The target is a Hemophilus-specific protein from Pasteurellaceae.

Target sequence: MSNYVKTELSEQFRIVAVEFDLEDNRIFELGERINAEYEVAYMNGYNWAAFLRAYLSIYRPSLLELLEEDPEAECYYVTYPLSEKSKEKARELKNIIVYLVENEDEILNFIGEHIDNIEWD

Starting nanobody sequence: QVQLQESGGGLVQPGGSLRLSCAASGFTSKLRVWSWVRQAPGEGREWVSDIATIGDRTYYADSVKGRFTIARDNVKNTLYLLMDSLKSDDTAVYYCARSRSFTPRLGSPDYWGQGTQVTVSS

A model of the two together, with the target as the first chain:
């Protein structure tokens, strides 16, 4: 159902990762609907990173602590250093992404209210 | 569609040094790990070193720690293995590999190179 976002743990590299796959048809189509409302929001991985940084800074700022981003045009990808706390943070971030995908109006409203504060580039 | 090409192998005396390169071409998105894997004649595969693209986090097999250094150049899309203090036990074909998973040793890498021969003469 929500297989477009997953977590992965690496004991070898001591990280926990969250990957949001933008090539999923549902996510691609969501991105197109957002772009139809906001010309600046292409909703590639860089745009999703910009949006999520702004969103989290307001609603869940602790999820930005120690977060490392490595987005691509087709993927939002982030990691935390591995710990019990970061496993929980990764799960919460995954759940927030699922929530936003399933509540498109919250995305659109947030972008409209914060468009000058989102660093789209 | 990823292609991996190793180079830099050769014959070297014990105590010597070599630098291996692995040039990647094609679309490399979602490939999170580069690896060096070696195989000596009549032996199984030995995972030598890995580097994750995020944060350049590295891992080394105990047999090579302190002697080998893995590095990558993101601009050139190239992986390196700097091998110092080479021993006869390091003689093997060295393969470059790329993986989507952070645990390449438990799974099969998604892409393999053709290999480059390293021979340390005794």
């Amino acid at each position: 159902m929500s297989n477009y976002v997953k977590t992965e743990l690496s004991e070898q590299f001591r990280i926990v990762a969250v990957e949001f796959d933008l090539e999923d048809n549902r996510i691609f189509e969501l991105g197109e609907r957002i772009n139809a409302e906001y010309e600046v929001a292409y909703m590639n991985g860089y745009n999703w990173a910009a949006f999520l940084r702004a969103y989290l800074s307001i609603y869940r700022p602790s999820l930005l602590e120690l977060l490392e981003e490595d987005p691509e045009a087709e993927c939002y990808y982030v990691t935390y250093p591995l710990s019990e706390k970061s496993k929980e943070k990764a799960r919460e971030l995954k759940n927030i992404i699922v929530y936003l995908v399933e509540n498109e109006d919250e995305i659109l409203n947030f972008i409209g209210e914060h468009i000058d504060n989102i660093e789209w580039d | 569609q990823v292609q991996l090409q190793e180079s830099g192998g050769g014959l070297v005396q014990p105590g010597g040094s070599l630098r291996l390169s692995c040039a990647a071409s094609g679309f490399t998105s979602k490939l999170r790990v580069w690896s060096w894997v070696r195989q000596a004649p009549g032996e199984g595969r030995e995972w030598v070193s890995d580097i994750a693209t995020i944060g350049d986090r590295t891992y080394y097999a105990d047999s090579v720690k302190g002697r080998f250094t893995i590095a990558r150049d993101n601009v050139k899309n190239t992986l390196y293995l700097l091998m110092d203090s080479l021993k006869s036990d390091d003689t093997a074909v060295y393969y470059c590999a790329r993986s989507r998973s952070f645990t390449p040793r438990l799974g099969s890498p998604d892409y393999w190179g053709q290999g480059t021969q390293v021979t340390v003469s005794s």

Every structure and every effect on binding described here comes from computation, not from experiment.

What happens with p.Lys30Ser, when the binder's Lys30, in CDR1, forms salt bridges with target Asp21 and Glu23 and a backbone hydrogen bond to Glu72? The modelled interaction gets weaker, so Lys30 stays. The mutant cannot be placed reliably on the target, which leaves its contacts unknown. A short, neutral serine presumably cannot replace a long, positive side chain between two carboxylates.

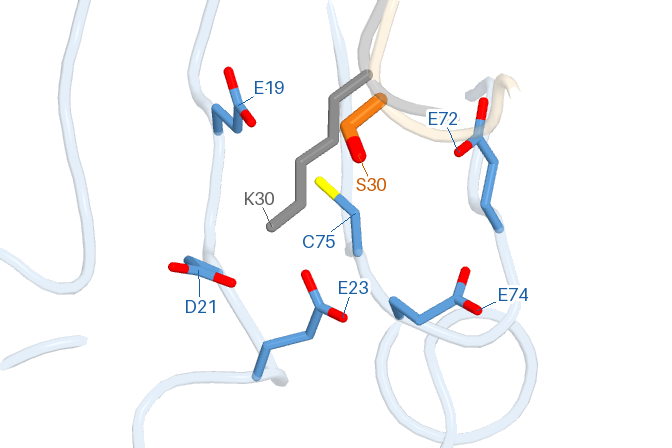
The p.Lys30Ser change near target Asp21, Glu23 and Glu72, with the old side chain gray, the new one orange and target residues blue. Throughout, dashed lines are the polar contacts of just the one model drawn; the text goes by what most predictions agree on, which may be fewer bonds.

How does p.Phe102Gln fare in CDR3, where the phenylalanine makes a backbone hydrogen bond to target Glu8 and lies against Glu8, Ser10, Phe13, Ile15, Ala17 and Tyr77? The modelled interface improves, and this mutant becomes the working design. Gln102 keeps the contacts with target Glu8, Phe13 and Ile15, adding a backbone hydrogen bond to Ser10 and a hydrogen bond to Tyr77. Binder Thr103 also settles against Ser10. A slimmer, more flexible side chain may let the loop sit better along the target's strand.

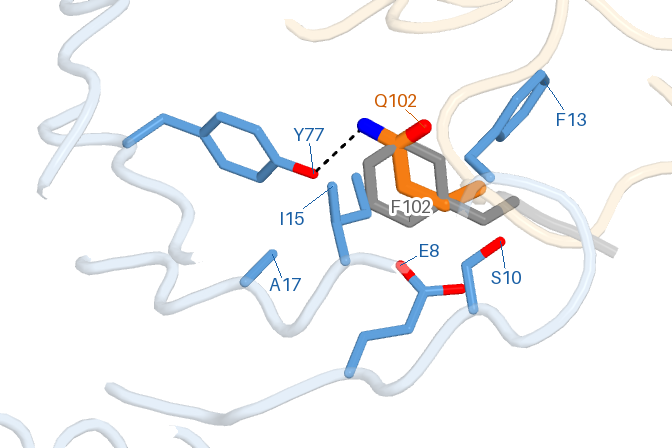
The p.Phe102Gln change among target Glu8, Ser10, Phe13, Ile15 and Tyr77.

The binder's Ser29 now hydrogen-bonds to target Glu72 and Glu74, so what should we expect of p.Ser29Arg? The modelled interaction gets much weaker, and the serine is kept. No dependable model of the complex emerges to show why. Arginine would complement the acids in charge, but it may be too large for the place where serine makes its short-range bonds.

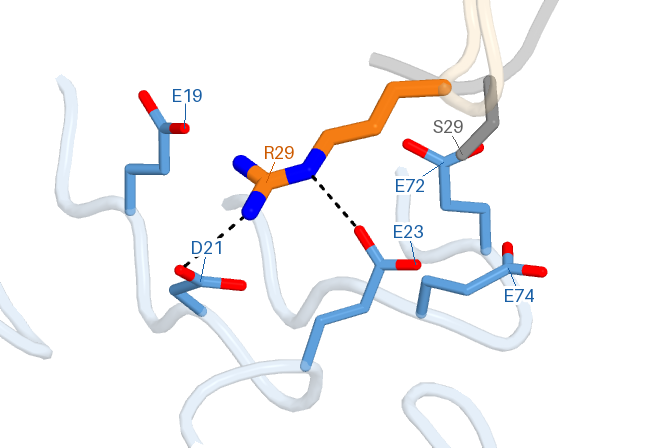
The p.Ser29Arg change beside target Glu72 and Glu74.

Binder Ala52, in CDR2, touches target Phe13, while Gln102 meets target Glu8, Ser10, Phe13, Ile15 and Tyr77. What does p.Ala52Leu/p.Gln102Leu do? It strengthens the modelled interaction, and both leucines are carried forward. Leu52 reaches target Ile15 as well as Phe13. Leu102 gives up Phe13 and Tyr77 but retains both backbone bonds and rests against Glu8, Ser10 and Ile15. Elsewhere, binder Arg57 gains a hydrogen bond to the backbone of target Arg14, binder Arg105 gains one to Gln12, and binder Thr103 leaves Ser10. Aliphatic side chains plausibly suit this hydrophobic patch, though neither change can be credited alone.

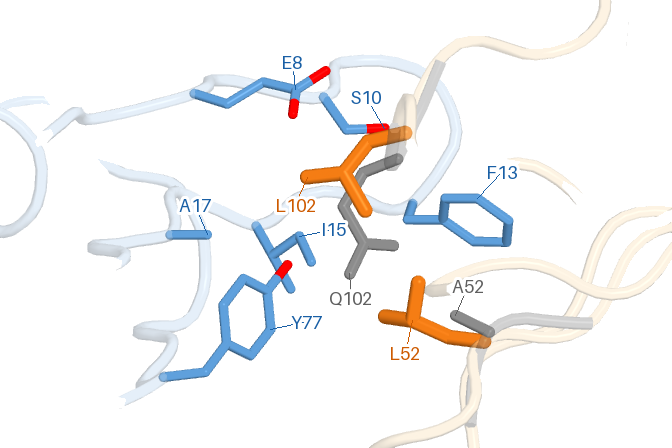
The p.Ala52Leu/p.Gln102Leu changes around target Glu8, Ser10, Phe13 and Ile15.

And p.Thr103Asn, at a binder residue that only grazes target Glu8? The modelled interface improves, so Asn103 joins the working design. It hydrogen-bonds to target Glu8 and the backbone of Leu9, and it contacts Ser10. An amide reaches farther than threonine's hydroxyl and has both donor and acceptor groups, which probably lets it engage the strand.

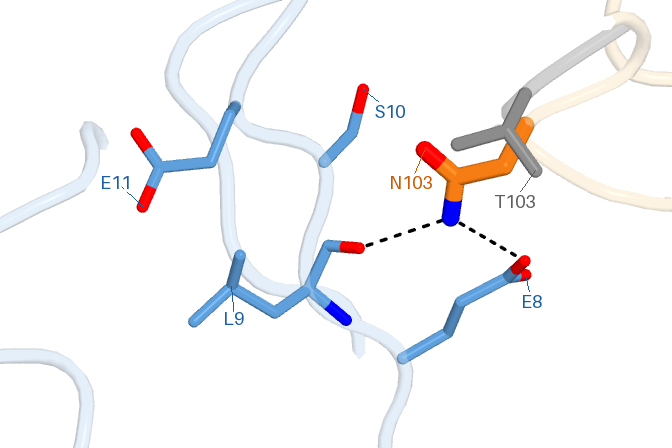
The p.Thr103Asn change alongside target Glu8, Leu9 and Ser10.

What follows from p.Asp50Leu, given that the binder's aspartate hydrogen-bonds to target Gln12 and leans on Phe13? The modelled interface deteriorates, and Asp50 remains. Leucine still touches Phe13, and binder Leu52 and Ile54 pick up some packing, but the bond to Gln12 is gone. So are the bonds from binder Arg57 to target Arg14 and from binder Arg105 to Gln12. The likely lesson is that a polar partner for Gln12 is worth more at position 50 than added hydrophobic surface.

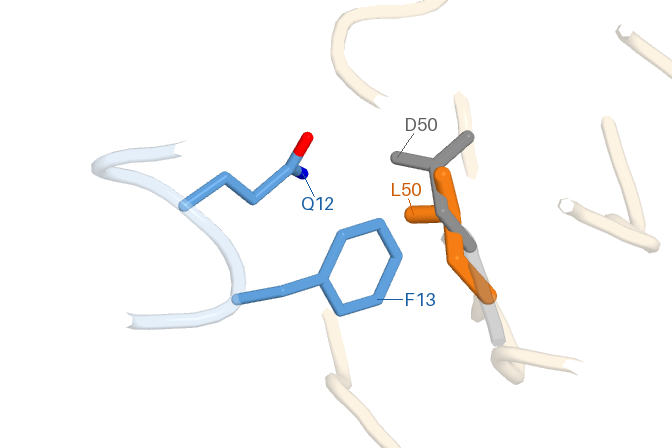
The p.Asp50Leu change next to target Gln12 and Phe13.

Binder Leu102 holds target Glu8 and Ser10 through backbone hydrogen bonds and fits against both, along with Ile15. Where does p.Leu102Tyr take us? To a much weaker modelled interaction, so the leucine stays. Tyrosine preserves the backbone bonds and touches target Glu8, Ile15 and Ala17, while binder Arg32 loses a salt bridge to target Glu72. The bulky, rigid ring may shift how the nanobody sits, although the contacts only partly explain so large a loss.

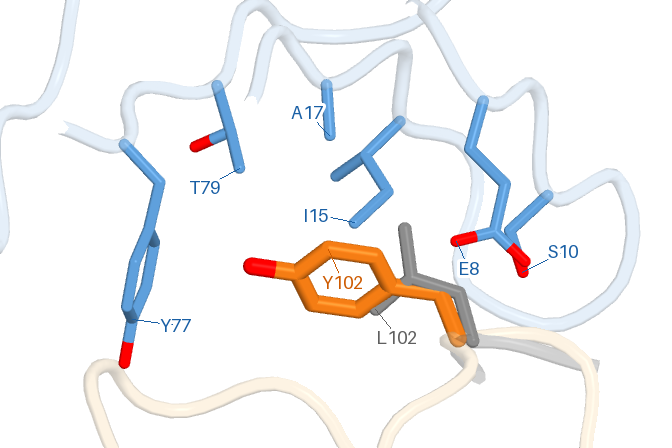
The p.Leu102Tyr change among target Glu8, Ser10, Ile15 and Ala17.

What about p.Arg57Leu/p.Leu102Phe, which replaces that same leucine along with an arginine that bonds to the backbone of target Phe13 and Arg14 and lies across Phe13 and Ile15? The modelled interaction gets weaker, and neither change is adopted. Leu57 has no lasting contact with the target. Phe102 keeps its backbone bonds and spreads over target Glu8, Phe13, Ile15, Ala17, Tyr77 and Thr79. The result fits the idea that aromatic rings sit poorly at position 102, however much they touch, but the loss of Arg57 could also contribute.

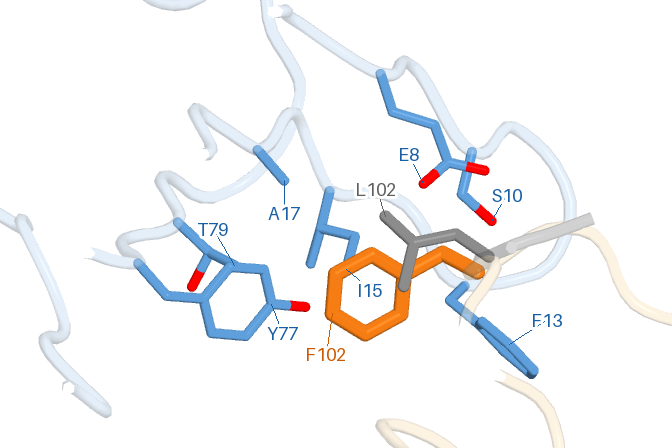
The p.Leu102Phe change with target Glu8, Phe13, Ile15, Ala17, Tyr77 and Thr79.

With binder Ser29 bonded to target Glu72 and Glu74, and binder Leu52 resting on Phe13, how does p.Ser29Asn/p.Leu52Pro compare? The modelled interaction is about as strong as before, and the working design stands. Asn29 hydrogen-bonds to Glu74 and still touches Glu72, while Pro52 maintains contact with Phe13. A compact polar residue and a compact nonpolar one seem able to do much the same jobs, though opposing effects could be cancelling.

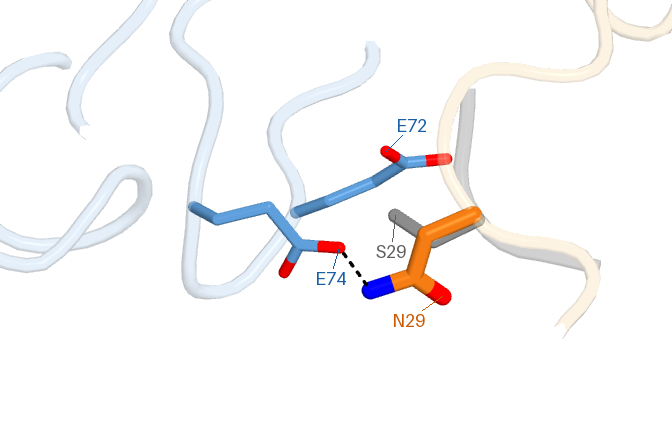
The p.Ser29Asn change facing target Glu72 and Glu74.

Binder Arg32 forms a salt bridge with target Glu72 and lies against Tyr77. What comes of p.Arg32Gly? The modelled interface deteriorates sharply, and Arg32 is retained. Glycine makes no stable contact, and binder Lys30 loses its salt bridges to target Asp21 and Glu23 and its backbone bond to Glu72. New contacts from binder Leu31 to target Glu19 and Cys75 do not compensate. Removing the arginine and loosening the backbone probably rearranges CDR1, spreading the damage beyond one position.

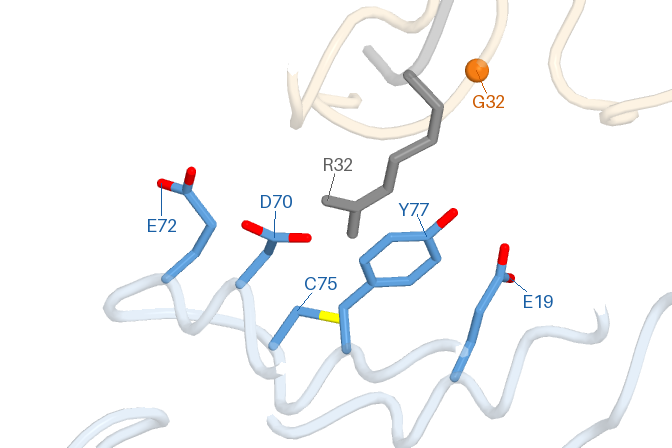
The p.Arg32Gly change near target Glu19, Glu72, Cys75 and Tyr77.

What is the effect of p.Tyr59Phe, where the binder's tyrosine sits against target Gln12? The modelled interface is essentially unchanged, and the working design keeps Tyr59. Phenylalanine meets Gln12 too, suggesting that the ring makes this contact and the hydroxyl adds little.

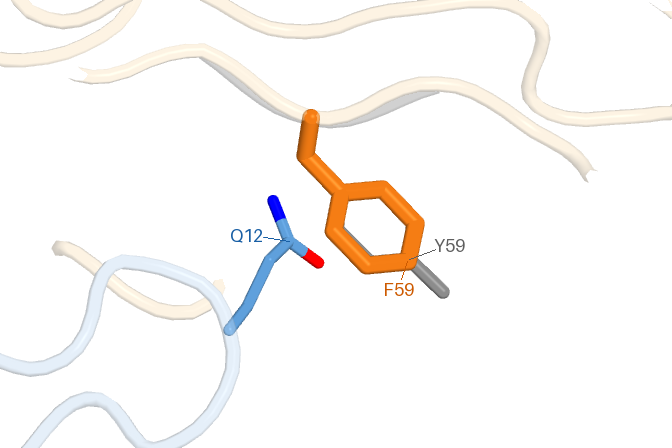
The p.Tyr59Phe change beside target Gln12.

Binder Arg57 engages target Phe13, Arg14 and Ile15, whereas binder Ser108 has no consistent partner. How does p.Arg57Leu/p.Ser108Gly turn out? The modelled interaction holds about level, and the pair is not taken up. This time Leu57 touches Phe13, while Gly108 remains unengaged. Binder Leu102 loses its backbone bond to target Ser10, and Asn103 its packing there. Unless the glycine is compensating, Arg57 appears replaceable, which points to Phe102 as the likelier problem in the earlier pair.

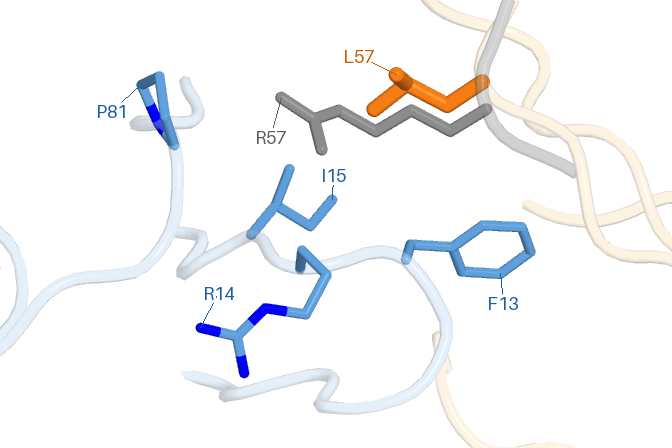
The p.Arg57Leu change by target Phe13, Arg14 and Ile15.

What would you predict for p.Arg32Tyr/p.Thr53Tyr, with the arginine contacting target Glu72 and Tyr77 and the threonine just brushing Asp70? The modelled interaction weakens, and both changes are set aside. Tyr32 finds no steady partner, and Tyr53 scarcely reaches Glu72. Among other losses, binder Lys30 gives up its backbone bond to Glu72 and binder Asp50 its contact with target Phe13. Losing the Arg32 salt bridge is a plausible cause, as it was with glycine, but Tyr53 may share responsibility.

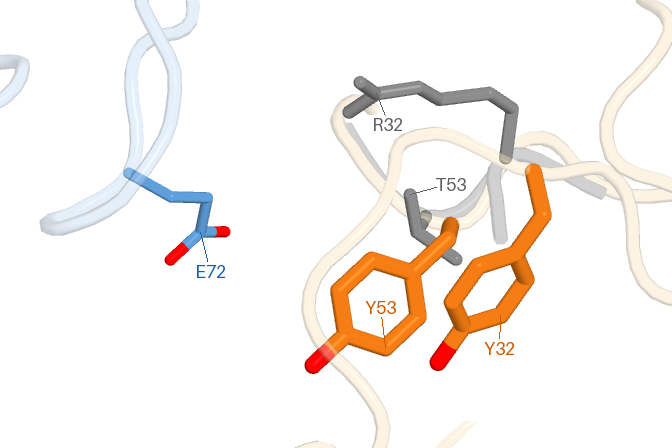
The p.Arg32Tyr/p.Thr53Tyr changes near target Glu72, with the old binder laid onto the new pose.

How does the CDR3 loop respond to p.Leu102Pro, when the leucine touches target Ile15 and makes backbone bonds to Glu8 and Ser10? The modelled interface comes out much the same, and Leu102 stays. Proline, which has no backbone NH, loses the bond to Glu8, yet it keeps the one to Ser10 and nestles against both residues. Binder Asn103 adds a hydrogen bond to Ser10, and binder Leu52 reaches Ile15. These gains may offset the loss, and again a nonaromatic residue is accommodated here.

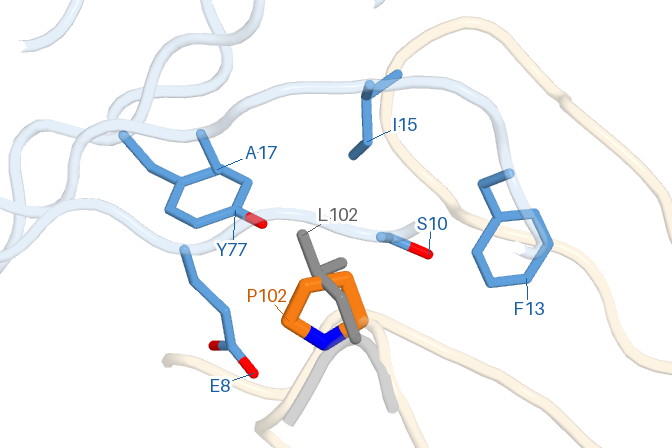
The p.Leu102Pro change among target Glu8, Ser10 and Ile15.

Binder Ile51 and Thr58 each make only glancing contact with target Phe13. What does p.Ile51Val/p.Thr58Met bring? There is no appreciable shift in the modelled interaction, so the working design is left alone. Val51 and Met58 remain just as marginal, and binder Arg105 gains some packing against target Gln12. Both positions probably lie too far toward the edge of the site for these changes to matter.

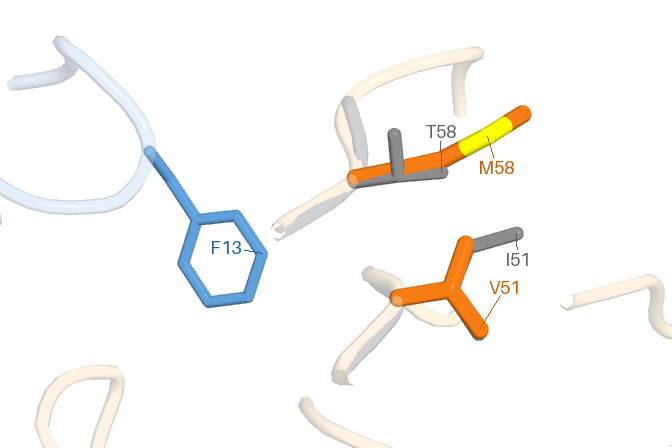
The p.Ile51Val/p.Thr58Met changes near target Phe13.

And if p.Thr58Lys puts a charge on that threonine's spot at the fringe of target Phe13? The modelled interface neither improves nor deteriorates noticeably, and Thr58 is kept. Lysine hardly meets Phe13 either, and binder Arg105 again leans on target Gln12. The new charge forms no salt bridge, which likely explains why it adds nothing even against an acidic target.

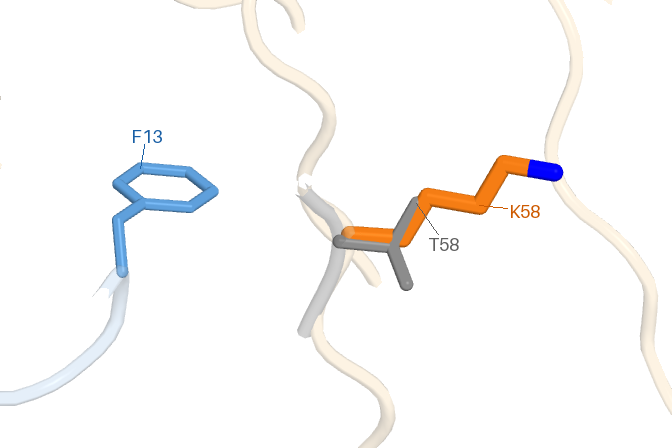
The p.Thr58Lys change with target Phe13.

Where does p.Leu52Ile/p.Tyr59Lys land, given that the leucine contacts target Phe13 and the tyrosine Gln12? The strength of the modelled interaction hardly moves, and neither change goes forward. Ile52 and Lys59 keep those same partners, and binder Ile54 gains contact with target Tyr77 and Thr79. The hydrogen bonds from binder Arg57 to target Arg14 and from binder Arg105 to Gln12 disappear, as they also do in the Pro102 mutant, so they seem dispensable. Lysine's long aliphatic stem may stand in for the ring.

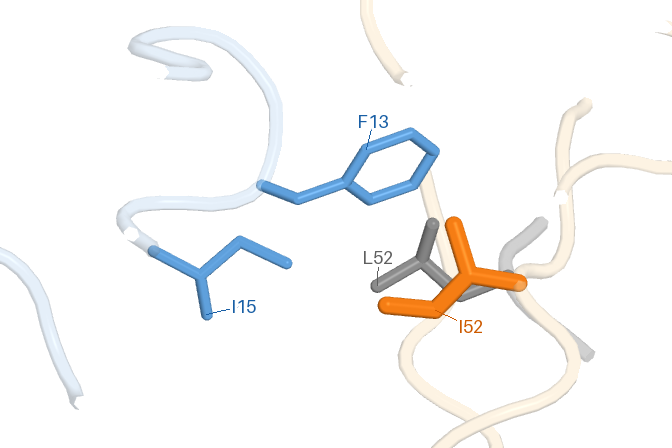
The p.Leu52Ile change beside target Phe13 and Ile15.

Binder Ile54 lies against target Glu68 and Asp70. What happens with p.Ile54Arg? The modelled interaction gets stronger, and Arg54 enters the working design. It no longer contacts Glu68, but it rests on Asp70 and forms a salt bridge with it. The gain probably comes from giving a carboxylate a charged partner in place of a purely hydrophobic neighbor.

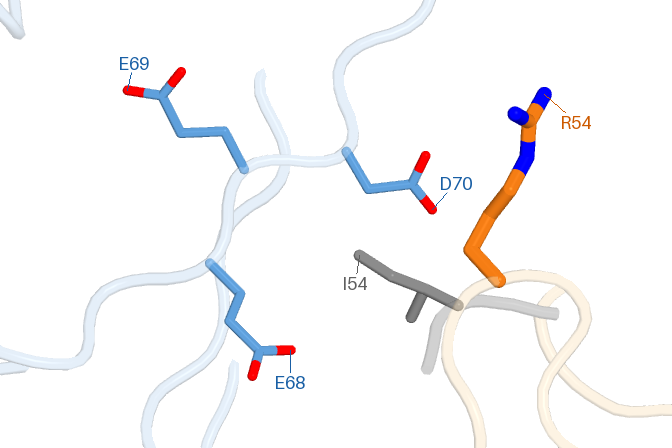
The p.Ile54Arg change next to target Glu68, Glu69 and Asp70.

The best design overall is therefore p.Ala52Leu/p.Ile54Arg/p.Phe102Leu/p.Thr103Asn. Its modelled interaction is much stronger than that of the starting nanobody, and its interface is predicted with moderate confidence.

Final nanobody sequence: QVQLQESGGGLVQPGGSLRLSCAASGFTSKLRVWSWVRQAPGEGREWVSDILTRGDRTYYADSVKGRFTIARDNVKNTLYLLMDSLKSDDTAVYYCARSRSLNPRLGSPDYWGQGTQVTVSS

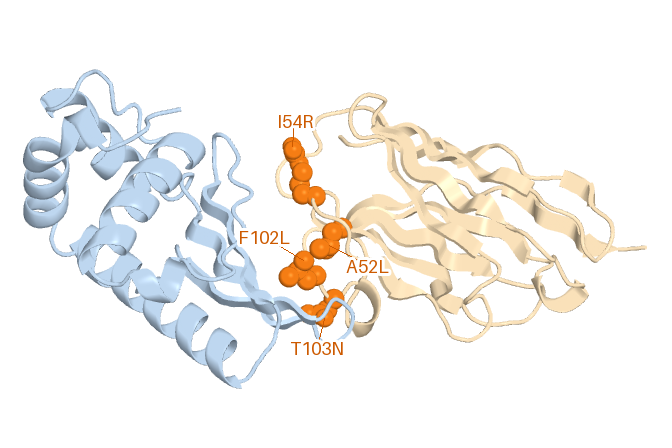
The whole final complex, with the target pale blue, the binder pale orange and the side chains that differ from the start as orange spheres.

So what does this target want from a binder? At its acidic residues, the predictions favor positive side chains placed where they can form salt bridges: binder Lys30 for target Asp21 and Glu23, Arg32 for Glu72, and Arg54 for Asp70. Nearby, they favor a small polar residue at binder position 29, serine or perhaps asparagine, facing target Glu72 and Glu74.

Around target Gln12 and Phe13, the predictions favor a hydrogen-bonding Asp50 and a nonpolar residue at binder position 52, where leucine is retained and isoleucine and proline are tolerated in paired changes. Along the target strand from Glu8 to Ser10, they favor a nonaromatic residue such as leucine at binder position 102, with backbone hydrogen bonding to the strand, followed by the amide of Asn103. Binder positions 51, 58, 59 and 108, and probably 57, appear permissive for the changes tried.

The predictions argue against an aromatic ring at binder position 102, arginine at 29, leucine in place of Asp50, and removal of Lys30 or Arg32. In these models, neither extra contact nor extra positive charge helps by itself: the side chain needs both room and a suitable partner.